The binder, an 88-residue minibinder, covered a surface of a putative 2Fe-2S ferredoxin from Bacilli that comprised the N-terminal segment, a helical face with its flanking loops, and part of a strand. All structures and effects on binding described here were computed estimates, not measurements.

Target sequence: MSVTTWNLNGTKHHVLICNGSSCMRKGGEEATQAIRNKVAELNLDEAVHTTRTCNGRCKDAPVAIVYPSGDWYKQVTEKVAHRIVEEHLAGGCSLKESLIYEYDQKGFVSPENSDSIEGIDKVKSNA

Starting binder sequence: GPESIEELYRRHAEEAREELAILREESRRAEEAGEEAKTEDEMVLMAGEDAAWDLVKDVKRQHPGVSQEEAKRLRKEAAESFKRLLRQ

Predicted starting complex, target first:
């Protein structure tokens, strides 16, 4: 069985876009195509690698995650998808208002004043 | 040597069929588990669009003389062709 394998040297961003069944009902495929269409329009298709994933944030769907920044985007409509590509992938600036999480030296951090759903809490740690 | 565009088209059409088969198995397992499953139309859309995206990337890497306009046309045409093939 032949399987396409890409050399990704020089890729600037990896975008992971949710593809679970509930995400598809909330526009996951539309988000995927909006991201890919804008990537192609701006001639970024060698700099940006896109894949599908399931990510556990289905209530925020459609979700897109950008590597290497570690930004997780929520409710990625066509307009938000276009802004991610133009402002973040091409422009270097995250869309703060659309984030569920960002990443810093201490790990995943929710932006202040985020209206994202918190989700199921972790098992409590007493350490 | 580089694969012709027609050879690439055929190879990525086969990858679309393989992806659809995988999606169908995942859908069957989801239904058996009482979970939400993708519809046939959703699976065809995903497999066809993924294959068209990958085809164009492969074409641009193996045939760097292909213009951006030709690549955009190829992607659109291939996506529709692959989806039509998968529905049969």
């Amino acid at each position: 069985m032949s399987v396409t394998t890409w050399n990704l040297n020089g890729t600037k961003h990896h975008v992971l876009i949710c593809n679970g069944s509930s995400c598809m009902r909330k526009g996951g495929e539309e988000a995927t195509q909006a991201i890919r269409n804008k990537v192609a329009e701006l001639n970024l298709d060698e700099a940006v690698h896109t894949t599908r994933t399931c990510n556990g944030r289905c209530k925020d769907a459609p979700v897109a995650i950008v590597y290497p920044s570690g930004d997780w985007y929520k409710q990625v409509t066509e307009k938000v998808a276009h802004r991610i590509v133009e402002e973040h992938l091409a422009g270097g600036c995250s869309l703060k208002e659309s984030l569920i999480y960002e990443y810093d030296q201490k790990g995943f951090v929710s932006p202040e004043n985020s209206d994202s759903i918190e989700g199921i809490d972790k098992v409590k740690s007493n350490a | 040597g580089p694969e012709s565009i027609e050879e690439l088209y055929r190879r990525h059409a086969e990858e679309a069929r393989e992806e659809l088969a995988i999606l169908r198995e995942e859908s069957r397992r989801a239904e058996e588990a009482g979970e939400e499953a993708k519809t046939e139309d959703e699976m065809v859309l995903m497999a066809g669009e993924d294959a068209a995206w990958d085809l164009v990337k492969d074409v641009k890497r193996q045939h760097p003389g292909v213009s951006q306009e030709e690549a955009k046309r190829l992607r659109k045409e291939a996506a529709e062709s692959f989806k039509r093939l998968l529905r049969q």

Replacements were made in the binder. Each candidate was built on and compared with the reference, the best design up to that point, which was initially the starting sequence.

## Candidate 1

Once K to Y at position 38 was introduced, the predicted interaction weakened. In this binder loop, tyrosine kept the hydrogen bond to the backbone of target N19 and lay against G20 and S21, but the binder's backbone bond to S21 was lost. The flexible lysine may have fitted the site better.

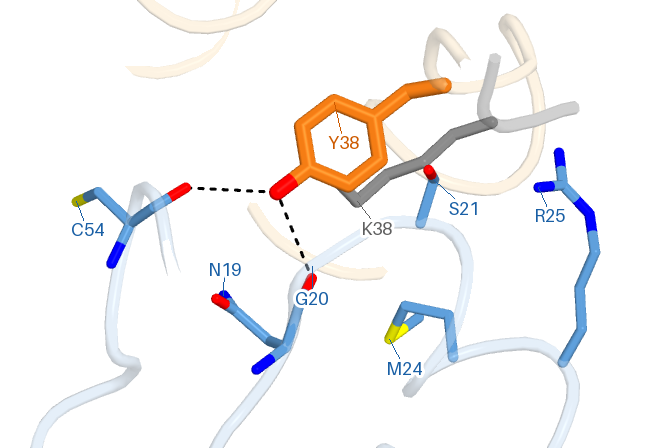
K to Y at position 38 beside target N19, G20 and S21, with the old side chain gray, the new one orange and target residues blue. Throughout, dashed lines are the polar contacts of just the one model drawn; the text counts only contacts that most of the models share.

## Candidate 2

This candidate combined E to Q at position 36, E to L at 42, M to D at 46 and R to N at 75. Predicted affinity fell sharply, and no reliable complex was obtained. The replacements removed both acidic partners of target R25, put a charge where methionine had touched target M24, and shortened the side chain bonded to Q33 and N37. Their effects could not be separated.

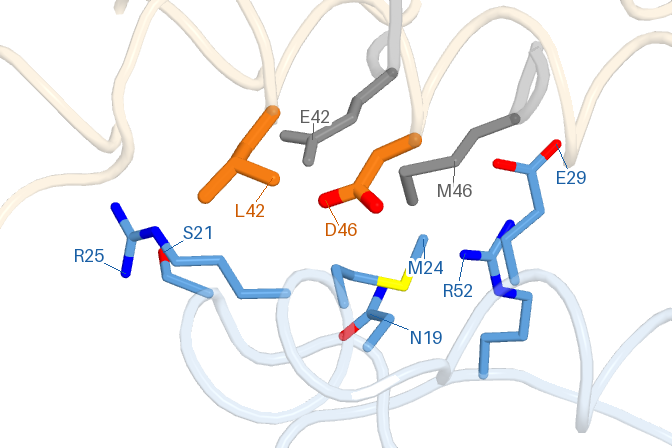
M to D at position 46 and E to L at 42, near target M24, R25 and R52.

## Candidate 3

With E to Y at position 18, D to Y at 58 and K to E at 60, modelled binding was far weaker, and the binder could not be placed with confidence. The original residues had met target M1, W6 and D45, respectively. Turning a salt-bridge partner of D45 into another acid plausibly contributed.

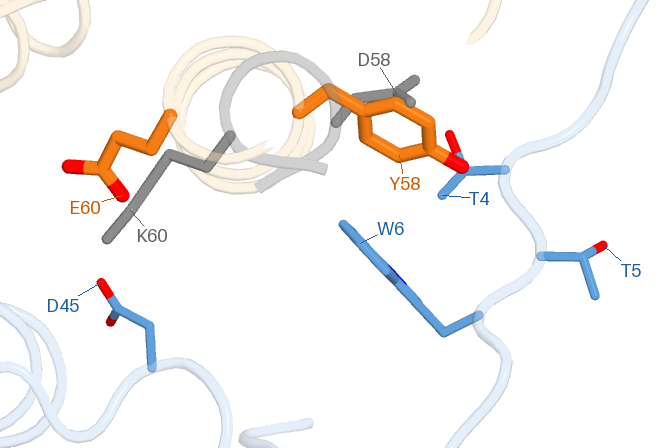
D to Y at position 58 and K to E at 60, near target W6 and D45.

## Candidate 4

Once E to N at position 15, W to E at 53 and D to W at 54 were introduced, the predicted interaction weakened greatly, leaving the docking uncertain. Binder E15 had hydrogen-bonded to target T4, and D54 had touched target W6. Binder W53 had spanned target R36, V39 and D45, a broad contact that glutamate was unlikely to reproduce.

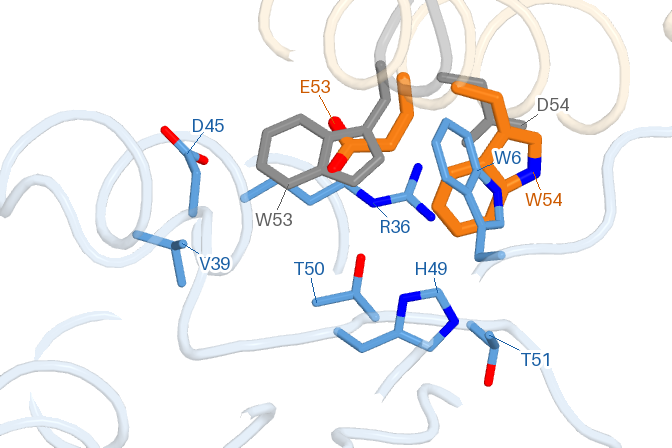
W to E at position 53 and D to W at 54, near target W6, R36, V39 and D45.

## Candidate 5

R to W at position 75, in the third helix, lowered the predicted affinity. Arginine had hydrogen-bonded to target Q33 and N37, whereas tryptophan rested against R36, N37 and A40. The added packing apparently did not repay the loss of bonds to these amides.

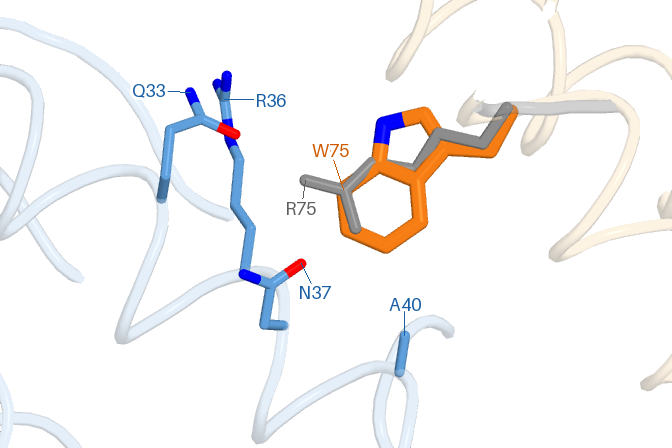
R to W at position 75, near target Q33, R36, N37 and A40.

## Candidate 6

In the variant with E to R at position 15, E to K at 42 and M to Y at 46, computed binding was much weaker. Binder K42 and Y46 both formed hydrogen bonds to the backbone of target N19, but the salt bridge from position 42 to target R25 disappeared, and bonding to T4 diminished. A positive charge near R25 may have been unfavorable.

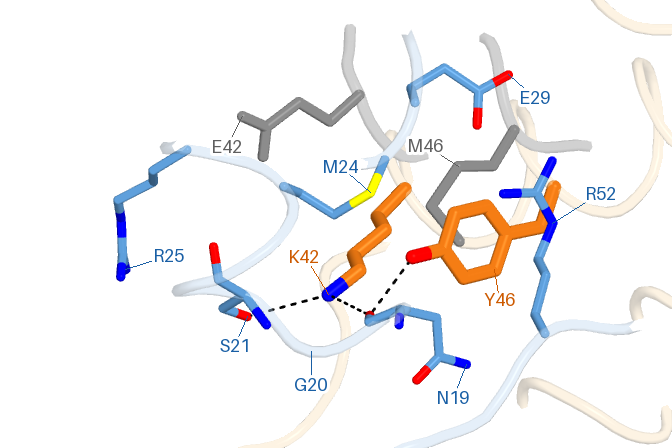
M to Y at position 46 and E to K at 42, near target N19, S21, M24 and R25.

## Candidate 7

Once E to R at position 18, L to R at 45 and D to E at 58 were introduced, the predicted interaction strengthened. Position 45, in the second helix, had only leaned on target E29 and now formed a salt bridge with E30. Binder R18 gave up the contact with target M1, while E58 stayed on W6. Charge pairing was a plausible, though not isolated, cause. All three replacements entered the reference.

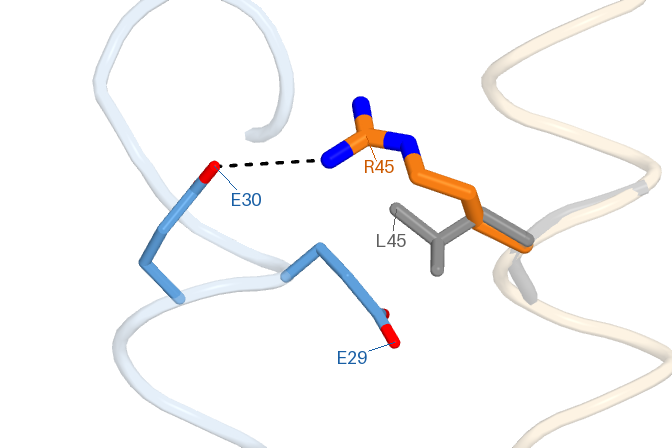
L to R at position 45, near target E29 and E30.

## Candidate 8

K to Q at position 60 greatly lowered the predicted affinity, and no dependable binding arrangement emerged. Lysine, in the second helix, had formed a salt bridge with target D45. Glutamine is polar but neutral, so the charge itself appeared to matter.

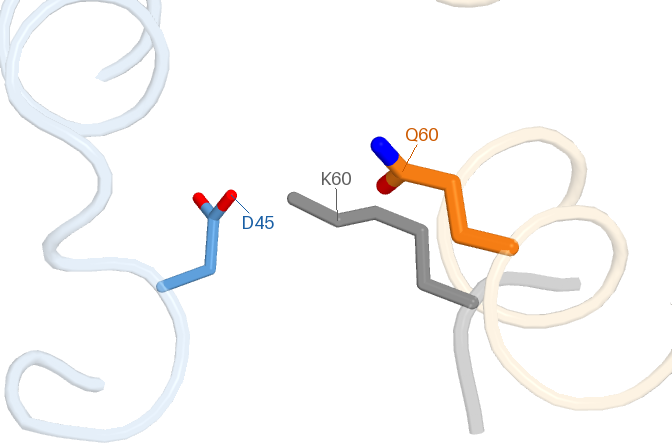
K to Q at position 60, near target D45.

## Candidate 9

With V to F at position 56, modelled binding was stronger. Valine had made no consistent contact from the second helix, whereas the larger ring reached target A40 and D45, probably filling unused space. Binder Q68 also gained hydrogen bonds to both, although several bonds elsewhere were lost. This candidate became the reference.

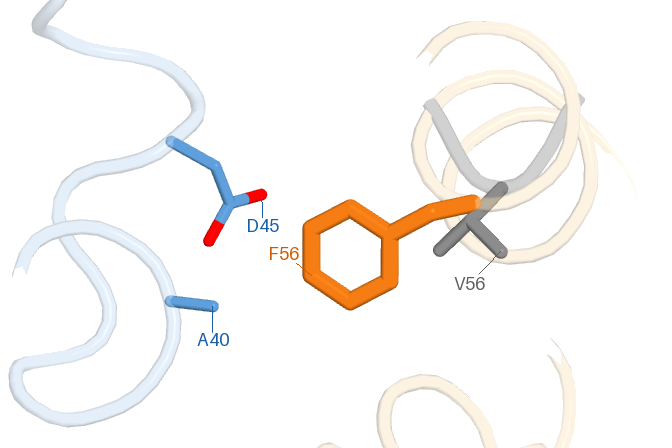
V to F at position 56, near target A40 and D45.

## Candidate 10

Once A to G at position 37, E to N at 49, F to L at 56 and E to D at 58 were introduced, the predicted interaction remained about the same. Leucine lost the ring's contacts, and aspartate only grazed target W6. New hydrogen bonds, from binder N49 to target E29 and from the G37 backbone to target S21, may have compensated. The reference was retained.

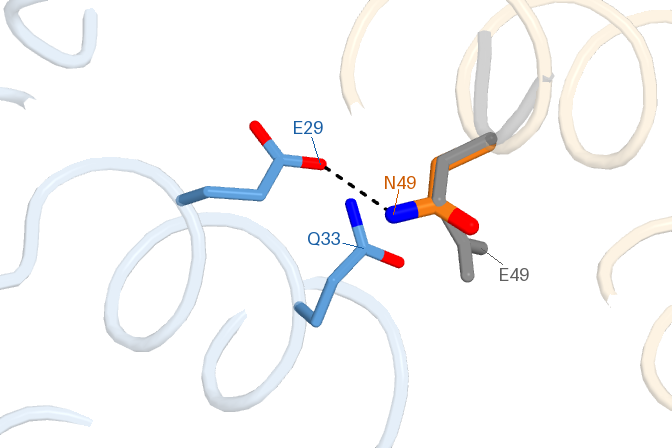
E to N at position 49, near target E29 and Q33.

## Candidate 11

R to Y at position 45 lowered the predicted affinity substantially. Tyrosine still lay against target E29 but could not form the salt bridge with E30. This suggested that the acidic patch rewarded positive charge more than bulk.

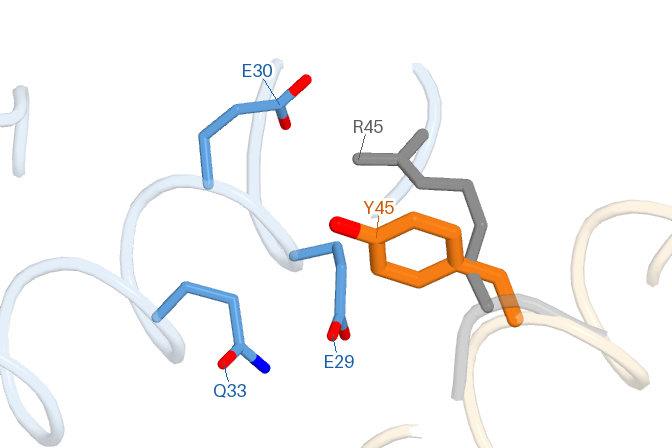
R to Y at position 45, near target E29, E30 and Q33.

## Candidate 12

In the variant with K to Q at position 38, E to W at 49, F to N at 56 and K to H at 60, computed binding was far weaker. The binder shifted on the target. Although W49 covered target E29 and Q33, binder Q38 lost S21, and neither N56 nor H60 held a contact. Losing both of these links to target D45 was probably costly.

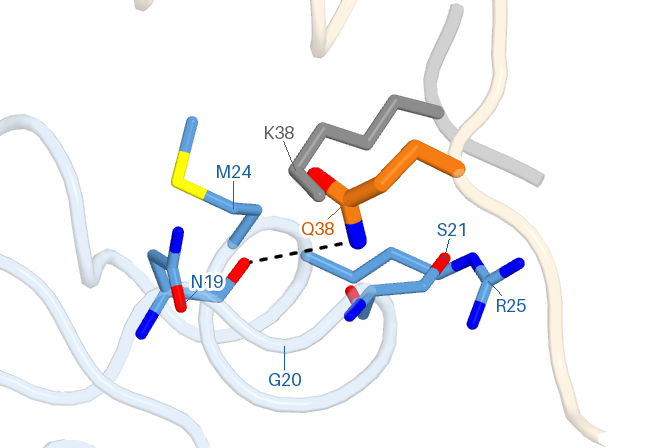
K to Q at position 38, near target N19, G20 and S21.

## Candidate 13

Once E to R at position 19, M to I at 46, Q to L at 68 and K to I at 72 were introduced, the predicted interaction strengthened. Binder R19 newly reached target V3, and I46 kept M24 and R52 while releasing N19. In the third helix, L68 stayed on target N43 without glutamine's hydrogen bonds, and I72 took over the contact with A40. Nonpolar side chains may have suited this edge, but no replacement was tested alone. All four entered the reference.

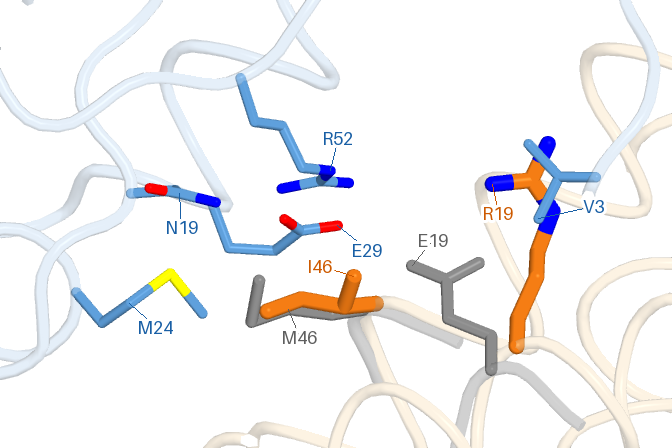
M to I at position 46 and E to R at 19, near target V3, M24 and R52.

## Candidate 14

This candidate combined D to T at position 54, L to A at 68 and R to I at 75. Predicted affinity dropped steeply. Threonine touched target T4 in place of aspartate's hydrogen bond to W6, alanine no longer reached N43, and isoleucine left Q33 and N37 without their partner. Any of these losses could have contributed.

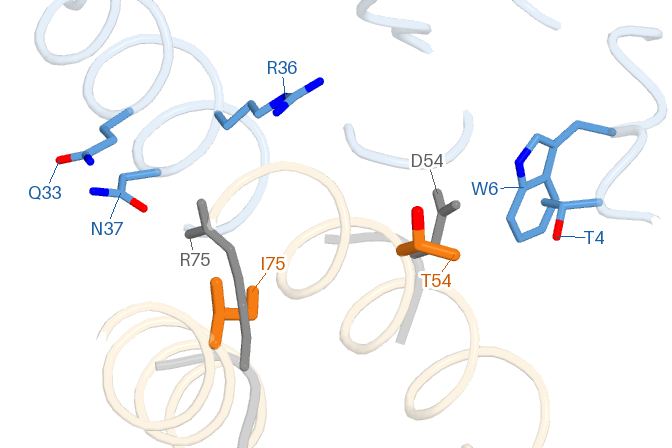
D to T at position 54 and R to I at 75, near target T4, W6, Q33 and N37.

## Candidate 15

With R to M at position 19, K to Y at 38, F to V at 56 and E to D at 58, modelled binding was much weaker. Methionine spread across target M1, S2 and V3, but valine left A40 and D45, aspartate scarcely reached W6, and the backbone bond from position 38 to target S21 was lost again. Both Y38 and V56 had already compared poorly in single replacements.

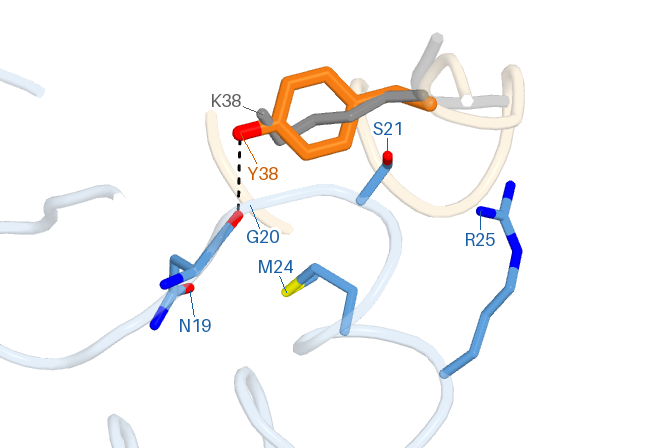
K to Y at position 38, near target N19, G20 and S21.

## Candidate 16

Once K to W at position 57 was introduced, the predicted interaction weakened markedly. Tryptophan kept lysine's contact with target W6 and added A40 and D45, but binder W53 lost V39 and D45. The new ring may have crowded its neighbor on the second helix out of place.

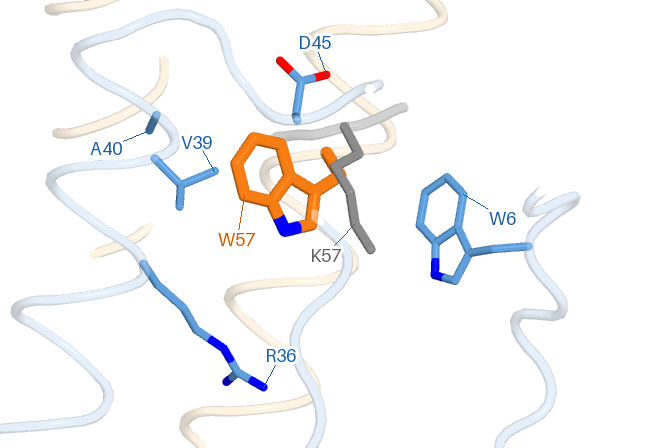
K to W at position 57, near target W6, V39, A40 and D45.

## Candidate 17

D to W at position 54 lowered the predicted affinity. Aspartate had touched and hydrogen-bonded to target W6, whereas tryptophan bonded to T4 instead. A small hydrogen-bond acceptor appeared to suit W6 better than a second large ring.

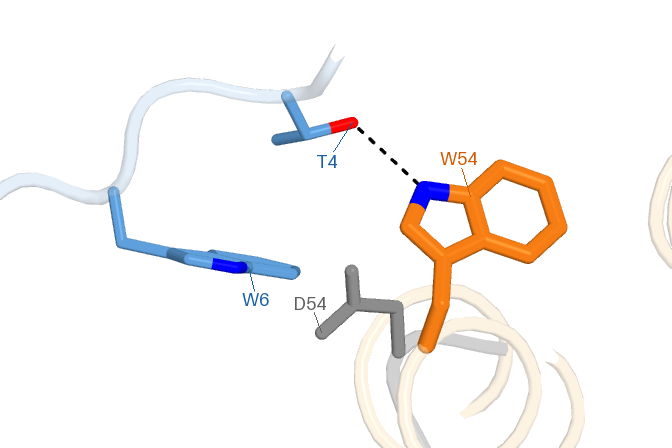
D to W at position 54, near target T4 and W6.

## Candidate 18

In the variant with A to L at position 37, R to F at 45 and L to E at 68, computed binding was far weaker. The L37 backbone bonded to target R25, but phenylalanine gave up the salt bridge with E30, and glutamate brought a like charge close to D45. Both electrostatic changes were probably unfavorable.

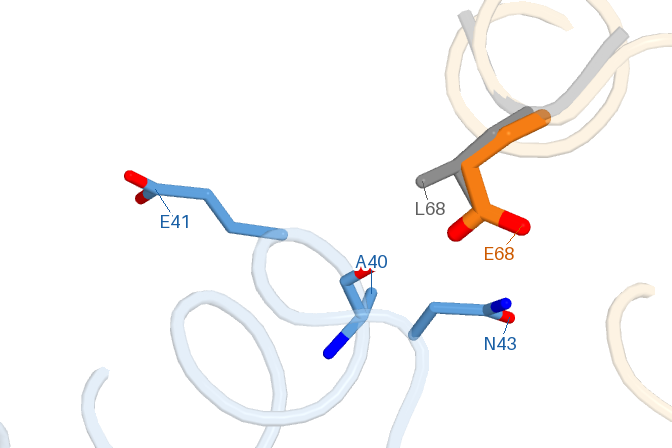
L to E at position 68, near target A40, E41 and N43.

## Candidate 19

Once E to R at position 15, R to A at 45, E to D at 49 and R to E at 75 were introduced, the predicted interaction weakened greatly. Binder R15 bonded to target T4, but A45 lost E30, D49 sat close to the like-charged E29, and E75 only brushed N37. The binder's charges seemed less well matched to the target's helical face.

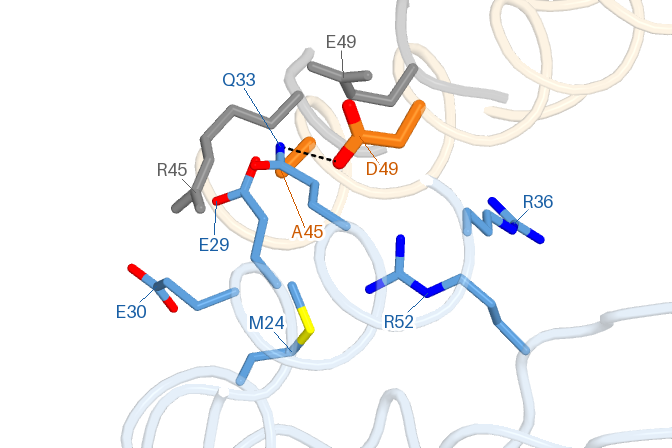
E to D at position 49 and R to A at 45, near target E29, E30 and Q33.

## Final design

Candidate 13 was the best design overall, with a confidently modelled interface and predicted binding far better than at the start. It carried the replacements from candidates 7, 9 and 13.

Final binder sequence: GPESIEELYRRHAEEARRRLAILREESRRAEEAGEEAKTEDEMVRIAGEDAAWDLFKEVKRQHPGVSLEEAIRLRKEAAESFKRLLRQ

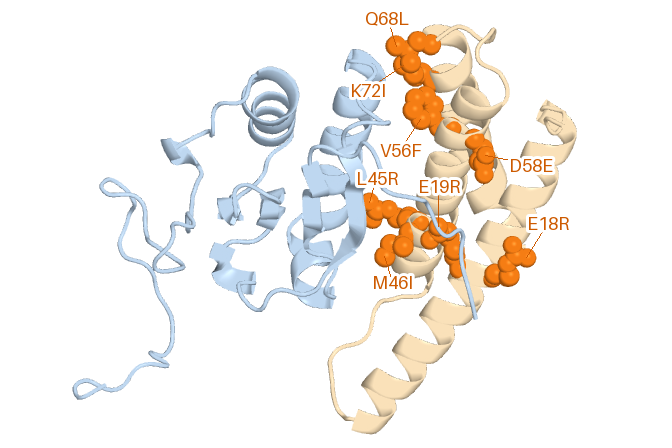
The final complex, with the target pale blue, the binder pale orange and side chains that differ from the start as orange spheres.

The predictions favored complementary charges along the binder's second helix. The clearest cases were K60 against target D45 and R45 against target E30. Acidic binder residues met the target's arginines, with E36 at R25 and D50 at R36 and R52, although neither was tested alone. Binder R75 supplied hydrogen bonds to target Q33 and N37, D54 bonded to target W6, and K38 held the loop against target N19 and S21.

Packing centered on binder W53, over target R36, V39, A40 and D45. At position 56, phenylalanine was favored over valine, though leucine was tolerated alongside other changes. Binder I46, L68 and I72 added nonpolar contacts with target M24, N43 and A40, respectively, supported only as part of a group.

The predictions disfavored removing the positive charge at binder position 45 or 60 and, less certainly, adding acids near target D45. They also disfavored the aromatic replacements tried at binder positions 38, 54, 57 and 75. A large ring helped where it reached uncovered surface, but not where it displaced a polar bond or an established contact.